# Designing a minibinder against RsbW

The target is the serine/threonine-protein kinase RsbW from Pseudonocardiaceae.

Target sequence: MTETESTGRAQPAGGEQQDVLAAENDIEVRLGASLTHLPIVRSIAANLAVRADFDIDAISDLRLAVDEACSTLITSAENGSAMQCRFTIESDELRFHGTVPSSDREPPSTASFGWKVLTTLADSATTWLEPAADISPDGAAPGDAPDGTHGRVHVEVTKRKPTLT

Starting binder sequence: ELNREVIREIIRFYMPARDEFYAPRARAADSGDGDGEDVRRRFERAEEALPVLFNRAEAGEIDSEEEVRAELRDALREIAR

In silico complex, binder last:
Amino acid sequence: MTETESTGRAQPAGGEQQDVLAAENDIEVRLGASLTHLPIVRSIAANLAVRADFDIDAISDLRLAVDEACSTLITSAENGSAMQCRFTIESDELRFHGTVPSSDREPPSTASFGWKVLTTLADSATTWLEPAADISPDGAAPGDAPDGTHGRVHVEVTKRKPTLT
Amino acid sequence: ELNREVIREIIRFYMPARDEFYAPRARAADSGDGDGEDVRRRFERAEEALPVLFNRAEAGEIDSEEEVRAELRDALREIAR
Repeated sequence: MTETESTGRAQPAGGEQQDVLAAENDIEVRLGASLTHLPIVRSIAANLAVRADFDIDAISDLRLAVDEACSTLITSAENGSAMQCRFTIESDELRFHGTVPSSDREPPSTASFGWKVLTTLADSATTWLEPAADISPDGAAPGDAPDGTHGRVHVEVTKRKPTLT
Repeated sequence: ELNREVIREIIRFYMPARDEFYAPRARAADSGDGDGEDVRRRFERAEEALPVLFNRAEAGEIDSEEEVRAELRDALREIAR
């Protein structure tokens, strides 16, 4: 995590620098794409679900769903890369969106048991591959392929409160 | 209710197996002594056995507590083998 406040000021010279504060519904975290960081992401998910007044079972479900989503992302990630996670809190739902750079040519399988677990714990889950910019095949000069040659895998998960009583 | 308990148990067993499978991936590939193979085998068994019971529980098709617990124990023992 890089000095979100001071340096890049995540908002380097961005005009409306207060997006993070004005967007109190969003929490964004950048971590190495590594399973060793899952406890941190789980704790964030649980904390946000508590603050959003989810019940205990839903908090547990969301923790596990975010854990599985991150594991899916991490297994797709380029070695040594970072995972960006964004949590959005709305009045009746919490949404997680994670993404990593990936050399994969297809999104993660949605036929796996892990995906089934995710869709059972969450109210919705989607994944997709954002392809790299135009690939002009020659690509591989030896000193080569820069970061821009990787696509990105995304996973988005939503947990809603019971709509009614 | 019974079905939710089954689902919860399956997930509680699945998540550690998944974590082990993905964690020391490079080291497991080099280990050669069987520990990485055990982790892979357990995860593969989880990927085979648990979905069947999970789908039944999700569909509300579990209707006998005793039968479900026996099936769950059998599936978990297969995975732990």

All structures and binding effects described here are predicted by computation, not measured.

## The first two helices of the binder

The first candidate combines R18K/Y22N in the binder's first helix with P51A in its second, and the predicted effect is positive. Like the arginine before it, K18 forms salt bridges with the target's D67 and E68, and it adds a hydrogen bond to S71. N22 still rests against the target's L35, and A51 against F113. Elsewhere, the binder's M15 now reaches D67 and its E47 meets F113. No single swap can take the credit, and all three are carried forward.

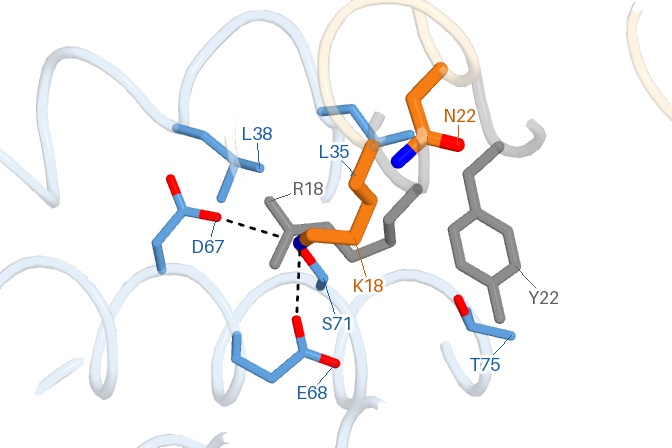
R18K and Y22N with target residues including L35, D67, E68 and S71, the old side chains in gray, the new in orange and the target's residues in blue. In every panel, a dashed line is a polar contact in that particular model; the text counts only contacts that most of the models share.

The swap I7V, early in the first helix, underperforms the best design so far in silico. I7 only grazes the target's T120, yet with valine the complex cannot be modelled reliably. So faint a contact hardly explains the loss, and isoleucine stays.

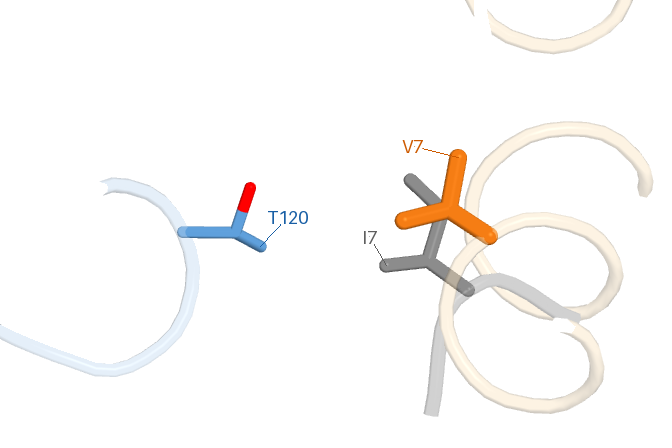
I7V with the target's T120.

K18T is predicted to weaken binding. Lysine carries a positive charge on a long, flexible chain to the target's D67, E68 and S71. Threonine is short and neutral, so it probably cannot serve this acidic patch, though the variant yields no dependable model to confirm that. K18 is retained.

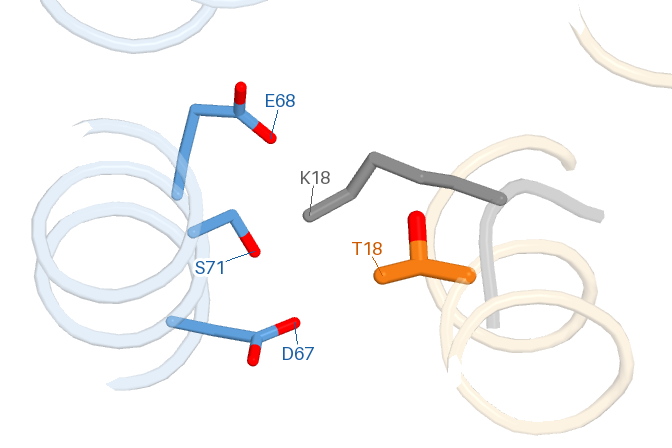
K18T with the target's D67, E68 and S71.

One turn back along the helix, M15F is predicted to be helpful. Methionine lies against the target's L64, D67 and E68, and phenylalanine keeps those contacts while also reaching V117 and L121. Its broad, nonpolar ring appears to cover this hydrophobic surface more fully. F15 joins the best design so far.

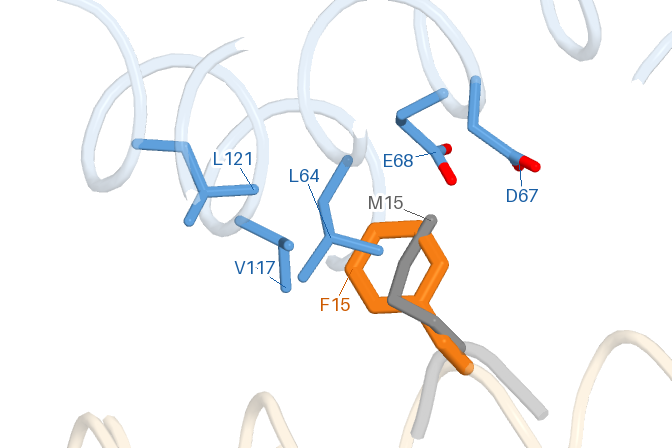
M15F with the target's L64, D67, E68, V117 and L121.

## The binder's third helix

D74Q is predicted to be harmless, with no real gain. Neither aspartate nor glutamine makes lasting contact with the target, which is probably why removing the charge matters so little. The swap is not adopted.

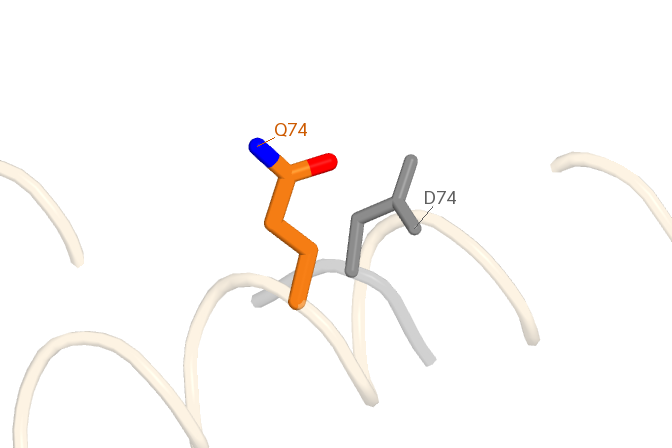
D74Q, with no target residue close enough to be drawn.

For the binder's E65R, the predicted effect is neutral. The charge is reversed, but neither side chain engages the target, so no interface pairing is made or broken. The best design so far keeps E65.

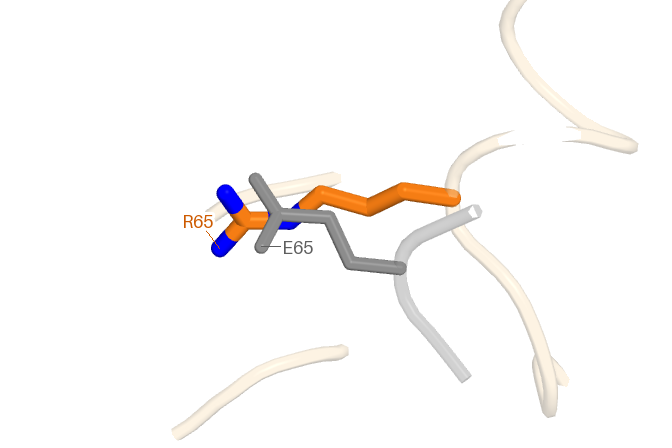
E65R, with no target residue close enough to be drawn.

## The surface around the target's E68 and V117

The next candidate carries F15W, and it underperforms badly in silico. Tryptophan still meets the target's L64 and D67 but gives up phenylalanine's contacts with E68, V117 and L121. The binder's neighboring Y14 also stops leaning on E68. The site seems to reward a single ring over methionine while leaving too little room for a double one, so F15 remains.

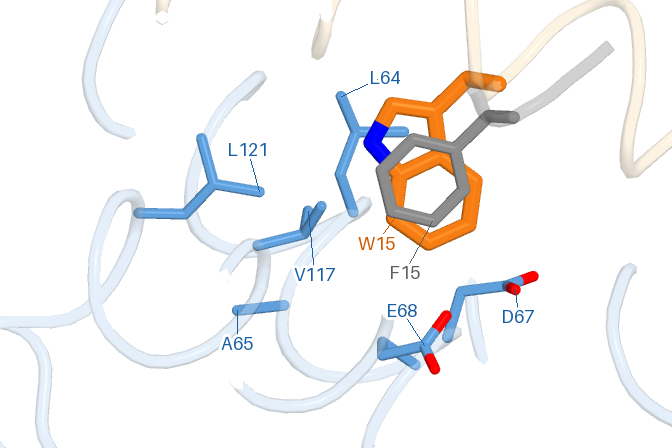
F15W with the target's L64, A65, D67, E68, V117 and L121.

Y14V is predicted to be very harmful. The binder's tyrosine does two jobs, hydrogen-bonding to the target's E68 while its ring lies against E68, F113 and V117. The variant cannot be placed on the target with any certainty, but valine plainly has neither the hydroxyl nor the ring, a likely reason for the loss. The swap is dropped.

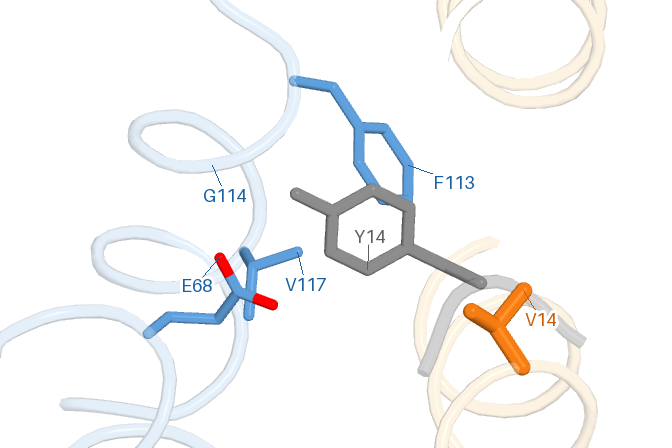
Y14V with the target's E68, F113, G114 and V117.

With R8H/Y14L/F54L, the predicted effect is strongly negative. Beforehand, the binder's R8 has no persistent partner, Y14 makes the contacts just described, and F54 in the second helix covers the target's F113, K116 and T120. No trustworthy arrangement emerges afterward. Losing both aromatic rings is a plausible cause, in line with Y14V, but the blame cannot be divided among the three swaps. None is kept.

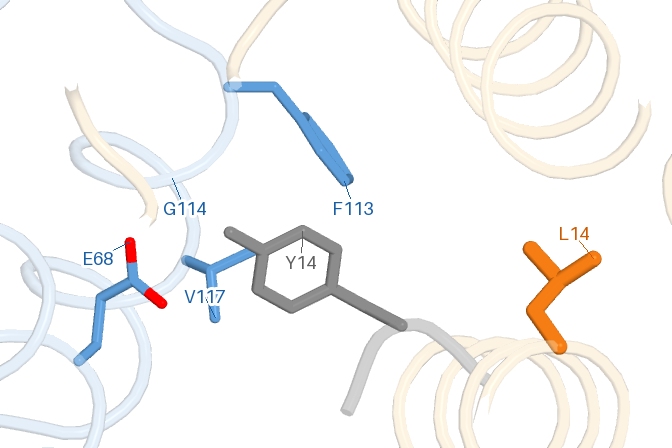
Y14L with the target's E68, F113, G114 and V117, the variant laid onto the earlier design's pose.

## The acidic patch at the target's D67 and E68

K18Y is predicted to weaken binding greatly. Tyrosine could in principle hydrogen-bond to the target's S71, as lysine does, but it cannot replace the salt bridges to D67 and E68. The modelled complex is too uncertain to show where the ring goes, and lysine stays.

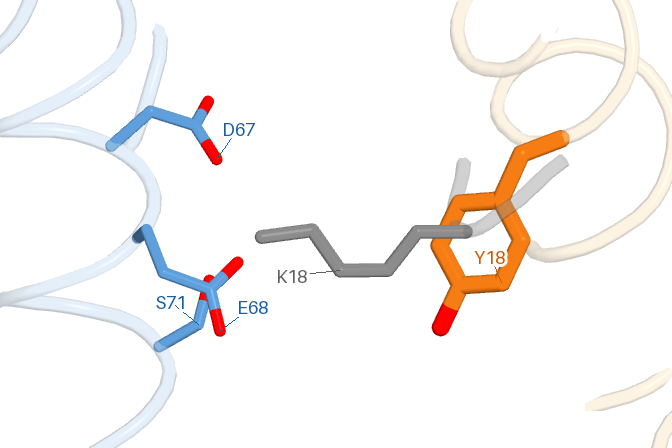
K18Y with the target's D67, E68 and S71, the variant laid onto the earlier design's pose.

Another candidate, K18F, underperforms by a wide margin in silico and is set aside. Phenylalanine offers neither a charge for the target's acids nor a hydrogen bond for S71, and again no credible complex is found. Threonine, tyrosine and phenylalanine differ in size and polarity but are all neutral, which suggests that the missing positive charge is what counts.

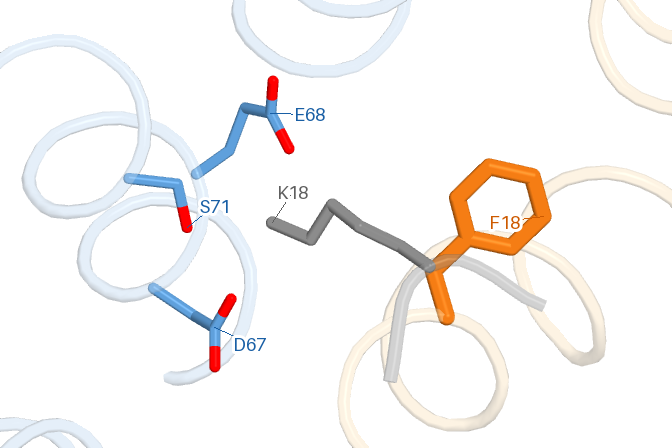
K18F with the target's D67, E68 and S71, the variant laid onto the earlier design's pose.

The combination F15Y/K18T/E47W is predicted to be highly harmful. It adds a hydroxyl to the ring that meets the target's L64, V117 and L121, removes the charge facing D67 and E68, and puts a bulky side chain where the binder's E47 touches F113. The resulting placement is unreliable. K18T already does harm alone, so this result cannot convict either of the other swaps. All three are discarded.

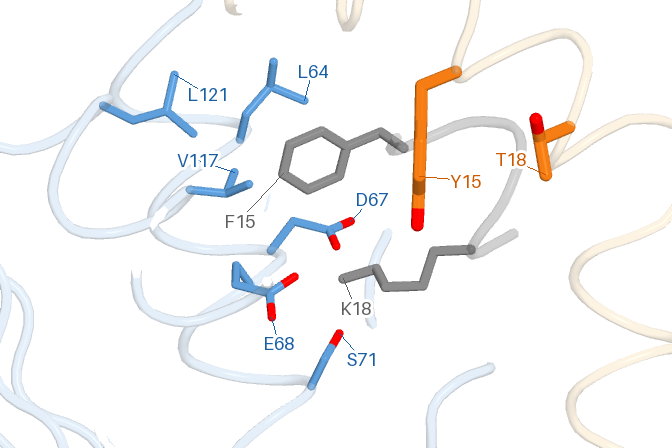
F15Y and K18T with the target's L64, D67, E68, S71, V117 and L121, the variant laid onto the earlier design's pose.

## Along the first helix, between the target's L35 and L121

R25L, farther along the binder's first helix, outperforms the best design so far in silico. Arginine has no stable contact here, whereas leucine settles against the target's L35. This pairing of nonpolar side chains probably extends the interface, although at the other end the binder's I10 slips away from F113. L25 is carried forward.

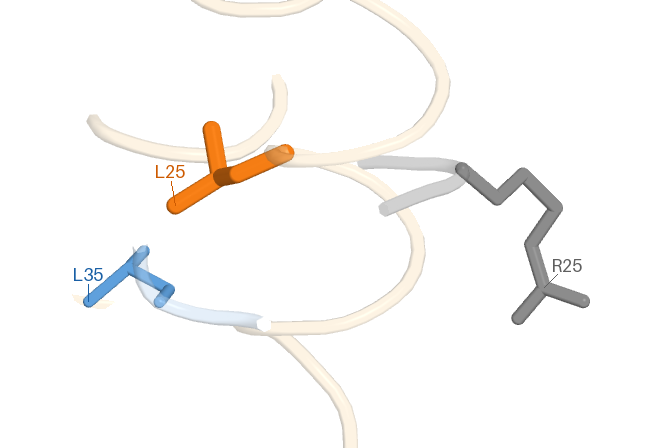
R25L with the target's L35, the old binder laid onto the new pose.

For I10R/I11L/L50I, a large negative effect is predicted. Before these swaps, the binder's I10 just brushes the target's F113, I11 nestles against V117, T120 and L121, and L50 in the second helix rests on F113. The variant has no well-defined position on the target. A new charge beside a hydrophobic surface could be responsible, as could the altered branching at positions 11 and 50, and the candidate is not taken further.

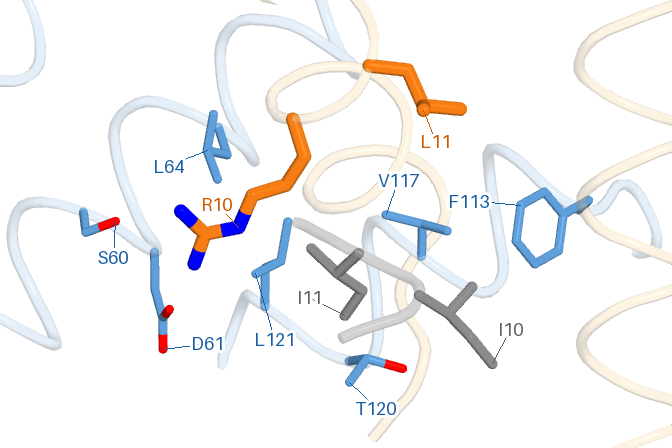
I10R and I11L with target residues including L64, F113, V117, T120 and L121, the variant laid onto the earlier design's pose.

The swap A26I is predicted to be harmful. Alanine only skims the target's T36, while isoleucine presses against both L35 and T36, and the binder's I10 regains F113. These added contacts do not explain the result, and they show that touching more of the target is no guarantee of improvement. A26 stays.

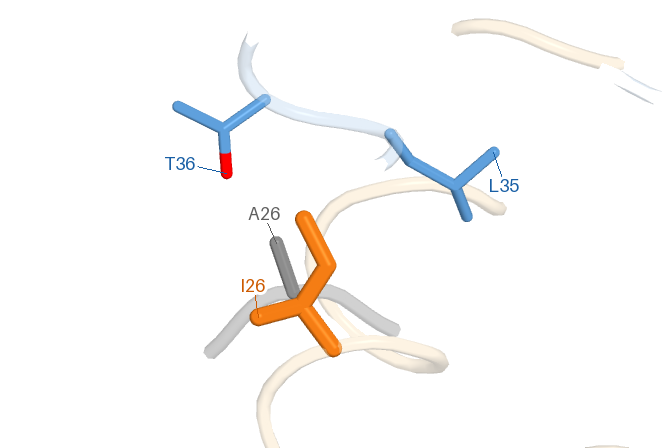
A26I with the target's L35 and T36.

A17I is predicted to strengthen binding, and it is adopted. Neither alanine nor isoleucine at this binder position holds a contact with the target. Elsewhere, the binder's I10 returns to F113, while K18 loses its salt bridge to E68. Since I10 also returns with A26I, the contacts leave the gain unexplained, and an indirect effect on how the helix sits is only a possibility.

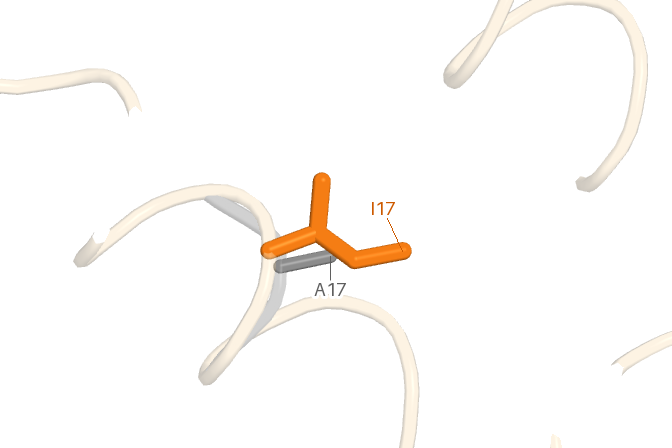
A17I, with no target residue close enough to be drawn.

## The whole interface

The best design overall carries M15F/A17I/R18K/Y22N/R25L/P51A. It far outperforms the starting binder in silico, and its interface is modelled with confidence.

Final binder sequence: ELNREVIREIIRFYFPIKDEFNAPLARAADSGDGDGEDVRRRFERAEEALAVLFNRAEAGEIDSEEEVRAELRDALREIAR

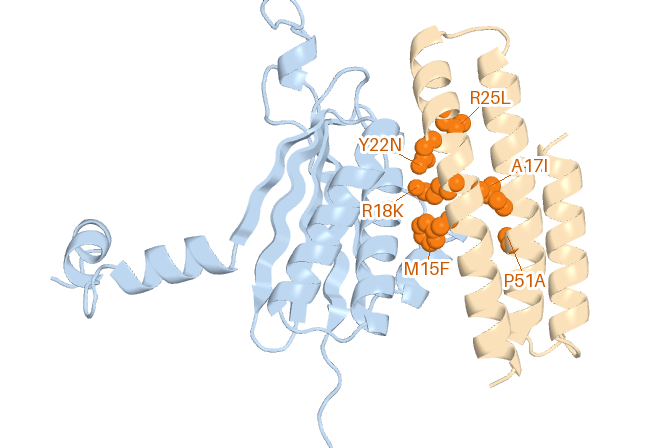
The whole final complex, with the target in pale blue, the binder in pale orange and the side chains that differ from the start as orange spheres.

The predictions favor a binder that covers the target's L64, F113, V117 and L121 with well-fitted hydrophobic side chains. Binder position 15 does best with phenylalanine, and position 14 with a tyrosine that also hydrogen-bonds to E68. I11 lies against V117, T120 and L121, while I10, E47, L50, A51 and F54 surround F113, though none of these is tested alone.

Beside this surface, the predictions favor a long, positively charged side chain at binder position 18, where lysine pairs with the target's D67 and hydrogen-bonds to S71. Leucine at 25 joins N22 against the target's L35, and isoleucine is preferred at 7 and 17 for reasons that remain unclear. The final model also has polar links whose individual worth is unknown: the binder's R8 to the target's D61, N55 and E58 to K116, and D19 to R42, although D19 also sits near the like-charged D67.

The predictions argue against neutral residues at binder position 18, tryptophan at 15, small aliphatic replacements for Y14, valine at 7 and isoleucine at 26. The charge changes tried on the third helix, away from the target, make no appreciable difference.